# Substitutions in a minibinder against a phage endolysin

The binder covered a largely helical surface on the endolysin of an unclassified Ounavirinae phage, where small alanine, glycine and threonine residues lay among larger aliphatic side chains. All structures and binding outcomes here were predictions drawn from modeled interfaces, not measurements.

Target sequence: MNTSQQGLRALMKSEAFRADAYQDSVGKWTIGYGTIKLDGKPVQKGQRITQERAAGALAEFCTGMEAALNTALLGADTKQHEFDAFINLGYNIGTAGMIGSSALRLHVEGNKRAAADAFLLWNKGTINGIKQTIVGLSNRRTRERAMYLNGVYVM

Starting binder, 87 residues: MKKRIKVKFSGPKKKKKIKELEKKVSDFQEENQDEDDEDLPSFVGAVAFFAKQIAKKYGLKVKIFVDEKLKKVVKEKNIEFDFEVEE

Two binder helices formed the starting interface. From helix 1, F28 and N32 covered target A68, T95, A96 and I99, while helix 2 ran from target A96 past I99 to T71, A72 and the loop residue L74. Each mutant was built on the best design so far, called the template, and compared with it.

## A46G and E76D

Binder A46, in helix 2, rested against target A96 and I99, whereas E76, in helix 3, had no lasting target contact. Once A46G and E76D were in the sequence, predicted affinity was higher, and this mutant became the template.

G46 only grazed target A96, I99 and G100, and D76 stayed off the interface. Binder F28 gained target A96 and F49 gained A72, while F43, F49 and Q53 lost target A96, V108 and L74, respectively. Removing the methyl group may have let the helices settle differently, although neither substitution was tested alone.

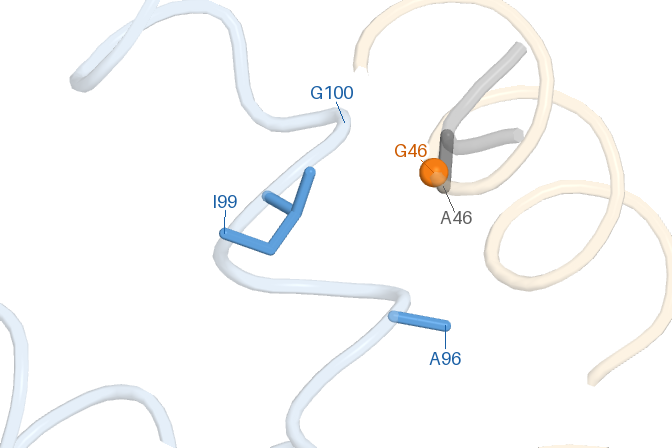
A46G beside target A96, I99 and G100, with the old side chain in gray, the new one in orange and target residues in blue. Dashes in these pictures mark polar contacts in a single prediction; only those that persist from model to model count as bonds in the text.

## F49Y and F50L

In helix 2, F49 lay against target A72, I99, L104 and R105, and F50 against A68 and T71. The complex with the F49Y/F50L mutant was predicted to hold about as tightly as that with the template, which was retained.

Y49 kept the same partners, suggesting that the site had room for a hydroxyl on the ring. The smaller L50 kept only target T71.

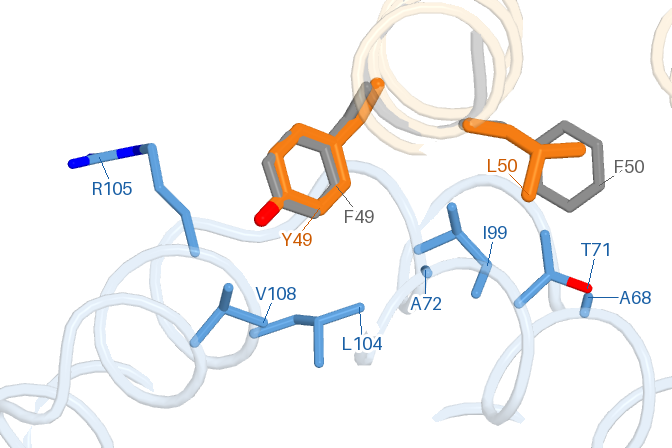
F49Y and F50L with target A68, T71, A72, I99, L104, R105 and V108.

## K24S and G45Q

Binder K24, in helix 1, brushed target T71, and G45, in helix 2, brushed G100. In the model, K24S with G45Q left the binder about as sticky toward the target as before, and neither was kept.

S24 made no stable contact, while Q45 settled on target G100. Either both changes mattered little or their effects cancelled.

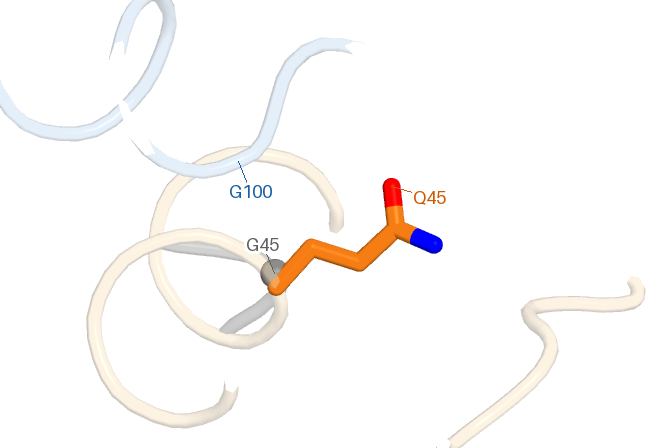
G45Q beside target G100.

## F28D and N32M

In helix 1, F28 contacted target A68, A96 and I99, and N32 contacted T95 and A96. The predicted outcome of F28D and N32M for engagement of the target was a large loss, so the template stood.

The mutant could not be placed reliably on the target. Exchanging a ring for a carboxylate would be expected to cost binding on a nonpolar patch, but a contribution from N32M could not be excluded.

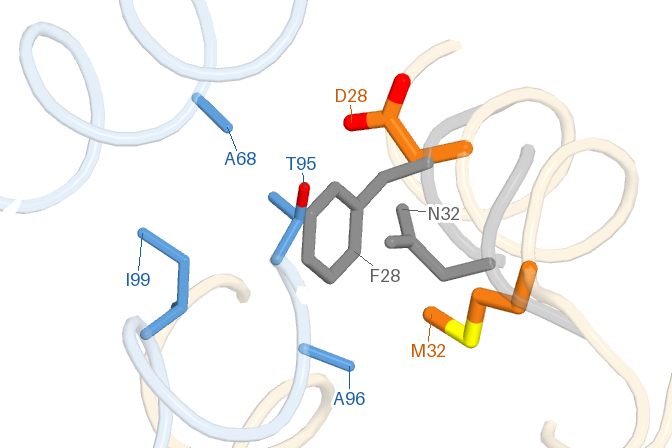
F28D and N32M, laid onto the template's pose, with target A68, T95, A96 and I99.

## K24H and F49T

Binder K24 lay at the edge of target T71, while F49 spanned A72, I99, L104 and R105. With K24H and F49T in place, computed affinity was much lower, and the pair was discarded.

No dependable binding arrangement emerged. Short, polar threonine probably could not fill the space of the ring. The earlier tolerance of serine at position 24 made F49T the likelier cause.

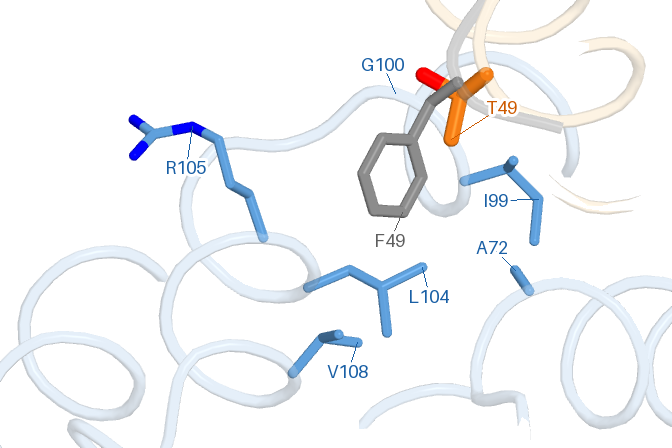
F49T with target A72, I99, G100, L104, R105 and V108.

## S42N and G45A

In helix 2, S42 made only glancing contact with target A96, G97 and W122, as did G45 with G100. The S42N/G45A mutant was predicted to bind more tightly than the template, and both substitutions were carried forward.

N42 now leaned on target W122, and A45 on G100. Glycine leaves the target backbone exposed, so a methyl group could plausibly sit against it, and alanine also favors a helix. The share owed to each substitution was unresolved.

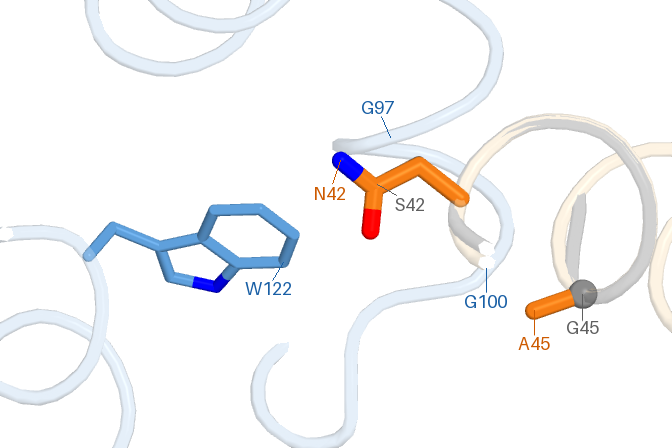
S42N and G45A with target G97, G100 and W122.

## E80P and F81G

E80 and F81 sat in a binder loop with no persistent target contact. E80P and F81G rendered the modeled binder stickier toward the target, and the mutant became the template.

Neither new residue engaged the target, so their contacts did not explain the gain. Proline restricts the backbone and glycine frees it, which made an indirect effect through loop shape possible.

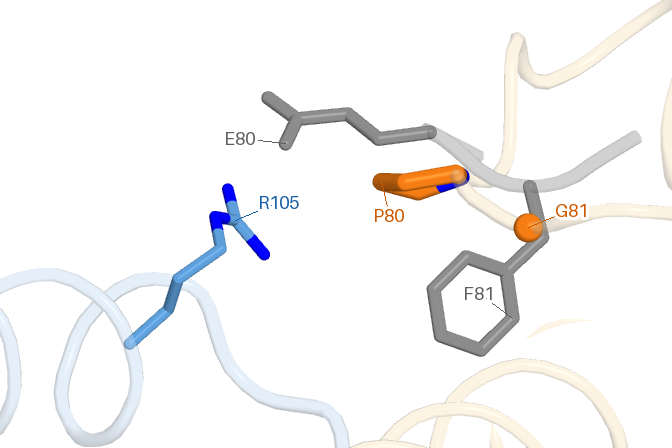
E80P and F81G, shown with target R105.

## F49V and K57E

In this template, F49 touched target A72, I99, L104, R105 and V108, and K57, farther along helix 2, touched L74. For target engagement, the computed result of F49V and K57E was a severe loss, and neither was adopted.

The model gave no trustworthy placement. Valine is nonpolar but, like threonine, short and branched near the backbone, suggesting that hydrophobicity alone was insufficient at position 49. The charge reversal at 57 may also have contributed.

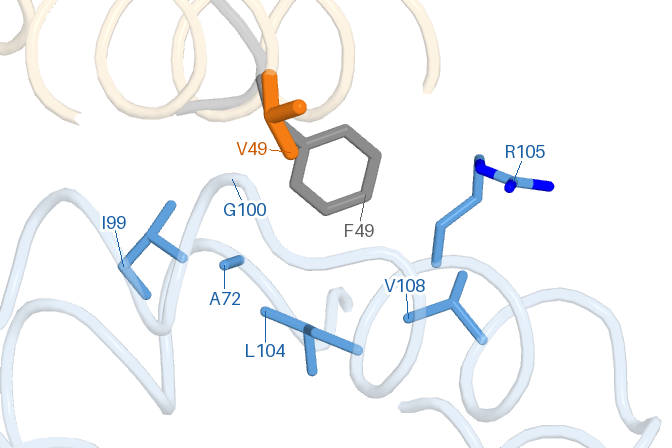
F49V with target A72, I99, G100, L104, R105 and V108.

## F28L and K57L

Binder F28 covered target A68, A96 and I99, and K57 lay along L74. Once F28L and K57L were introduced, predicted affinity fell sharply, and the template was kept.

L57 still met target L74, but L28 exchanged all the ring's partners for T95. Binder N32, N42 and A45 also lost target T95, G97 and G100, respectively. This pattern pointed to position 28, where leucine apparently could not replace a broad, flat ring.

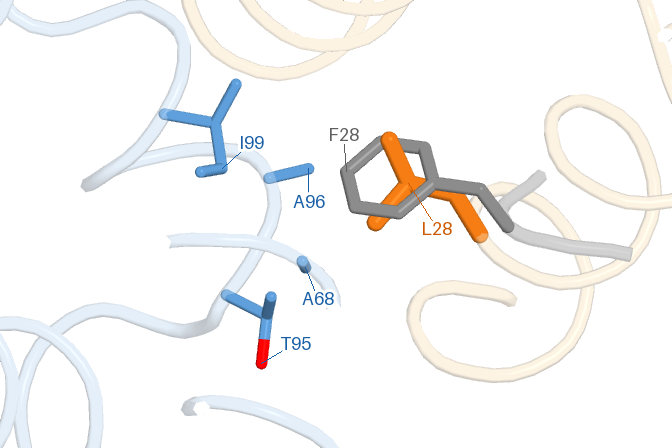
F28L with target A68, T95, A96 and I99.

## F28Y and N42K

Binder F28 sat on target A68, A96 and I99, and N42 on G97 and W122. The complex with the F28Y/N42K mutant was modeled as far weaker than that with the template, and the pair was dropped.

Y28 lost target A96, K42 lost G97, and a hydrogen bond that the template made from binder E38 to target T126 disappeared. A hydroxyl on the nonpolar patch or a long, charged side chain beside W122 could each have been responsible.

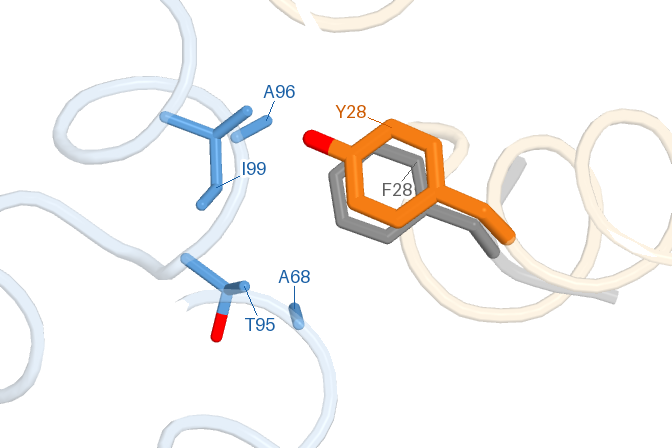
F28Y with target A68, T95, A96 and I99.

## E20K and K57Y

Binder E20, in helix 1, had no regular partner on the target, while K57 touched L74. E20K and K57Y made the binder neither noticeably more nor less sticky in the prediction, leaving the template unchanged.

K20 stayed off the interface and Y57 kept target L74. Binder N32 gained a hydrogen bond to the target A96 backbone but lost T95, F49 lost A72, and E38 lost its bond to T126. A ring apparently served against L74 about as well as the lysine's hydrocarbon stem.

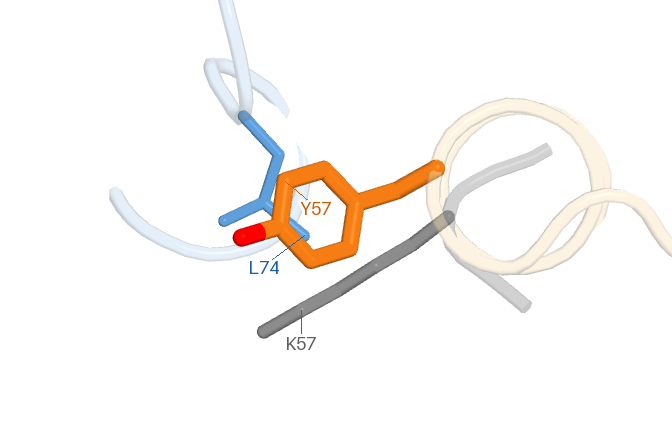
K57Y beside target L74.

## E38I and G46A

In helix 2, E38 hydrogen-bonded to target T126, and G46 skimmed A96, I99 and G100. The predicted effect of E38I and G46A on engagement was a loss, and the mutant was set aside.

I38 only brushed target A96 and G97. A46 again pressed on A96 and I99, while binder N32, N42 and A45 lost target T95, G97 and G100. The restored methyl may have propped the binder away, consistent with the first mutant, although E38I confounded the comparison.

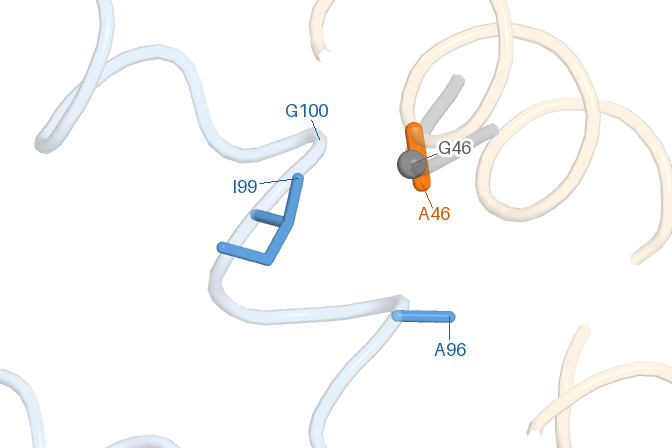
G46A with target A96, I99 and G100.

## E38I and F50V

Binder E38 bonded to target T126, and F50 lay across A68, T71 and I99. With E38I and F50V in the sequence, expected affinity was far lower, and the template remained.

I38 had no sustained contact, and V50 scarcely reached target T71, A72 and I99. Binder A45, F49 and K56 lost target G100, I99 and L74, respectively. A new salt bridge from binder D37 to target K28 and a contact from binder Q53 to L74 did not compensate. Because leucine had been tolerated at position 50, valine's shorter reach or poorer helix propensity was a plausible cause.

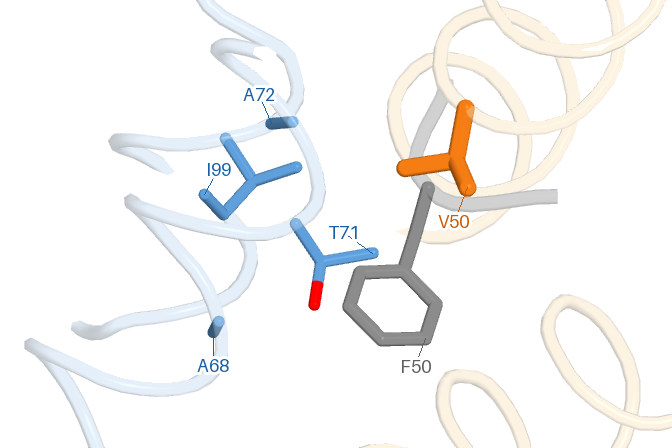
F50V with target A68, T71, A72 and I99.

## N32E and K57Y

Binder N32 rested on target T95 and A96, and K57 on L74. The N32E/K57Y mutant was computed to bind about as tightly as the template and was not carried forward.

E32 kept both partners and added a hydrogen bond to the target A96 backbone, Y57 reached L74 and G75, and binder F28 gained T95. Binder E38, F49 and K56 lost target T126, A72 and L74, so gains and losses may have balanced.

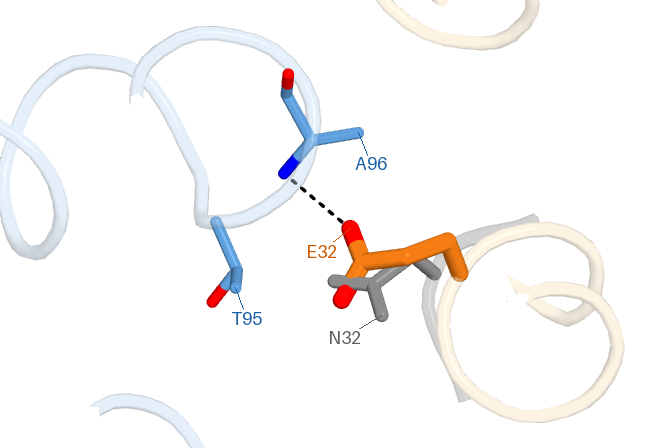
N32E beside target T95 and A96.

## G46P and F49T

Binder G46 lay lightly over target A96, I99 and G100, one helical turn from F49 on A72, I99, L104, R105 and V108. In the model, G46P and F49T rendered the binder much less sticky toward the target, and both were rejected.

No bound orientation could be assigned with confidence. Proline may have distorted helix 2, but F49T had already accompanied a similar result without it.

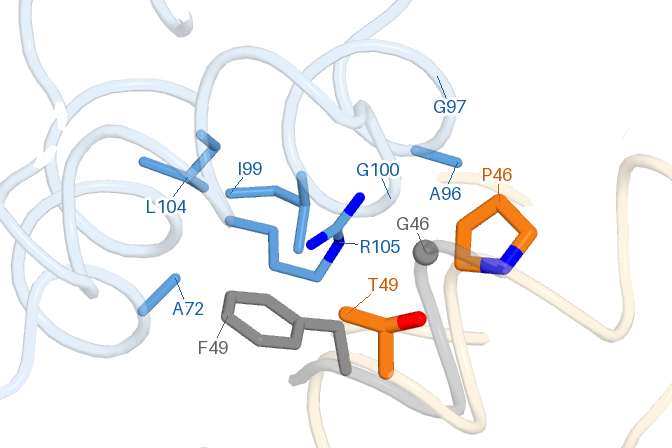
G46P and F49T with target A72, A96, G97, I99, G100, L104 and R105.

## E31A and N32E

In helix 1, E31 made no consistent target contact, and N32 met T95 and A96. The predicted outcome of E31A and N32E for engagement was essentially no change, and the template was retained.

A31 remained uninvolved. E32 kept both partners and again bonded to the target A96 backbone, while binder E38 again lost T126. The new hydrogen bond thus brought no evident net benefit.

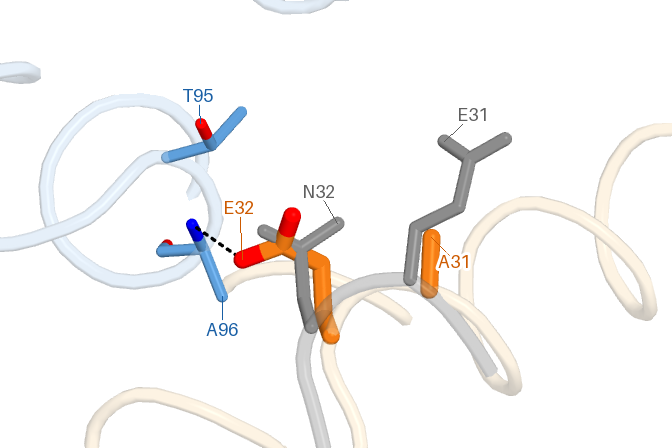
E31A and N32E with target T95 and A96.

## The final design and the target's preferences

The best design carried S42N, G45A, A46G, E76D, E80P and F81G. It was predicted to bind far better than the starting binder, and its interface was modeled with confidence.

Final sequence: MKKRIKVKFSGPKKKKKIKELEKKVSDFQEENQDEDDEDLPNFVAGVAFFAKQIAKKYGLKVKIFVDEKLKKVVKDKNIPGDFEVEE

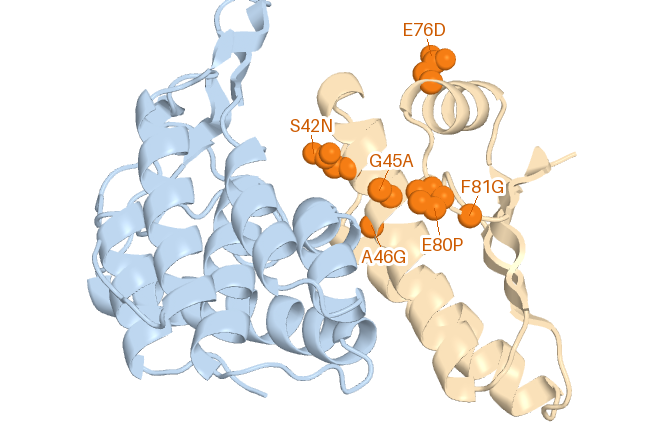
The final complex, with the target in pale blue, the binder in pale orange and side chains that differ from the start as orange spheres.

The predictions favored large nonpolar side chains around target I99: phenylalanine at binder position 28, phenylalanine or tyrosine at 49, and phenylalanine or leucine at 50. Near target A96 and G100 they favored small residues, glycine at 46 and alanine at 45, together with asparagine at 42 against W122. The loop pair P80 and G81 was also preferred, without direct contact. Because substitutions came in pairs, these single-position preferences remained inferences.

The periphery was more permissive. Position 32 accepted asparagine or glutamate, position 57 accepted lysine or tyrosine, and the bond from binder E38 to target T126 appeared dispensable. Binder Q53, I54 and K56 contacted target A72, T71 and L74 but were never varied.

The predictions disfavored mutants with aspartate, leucine or tyrosine at 28, with alanine or proline at 46, or with short, branched side chains at 49 or 50.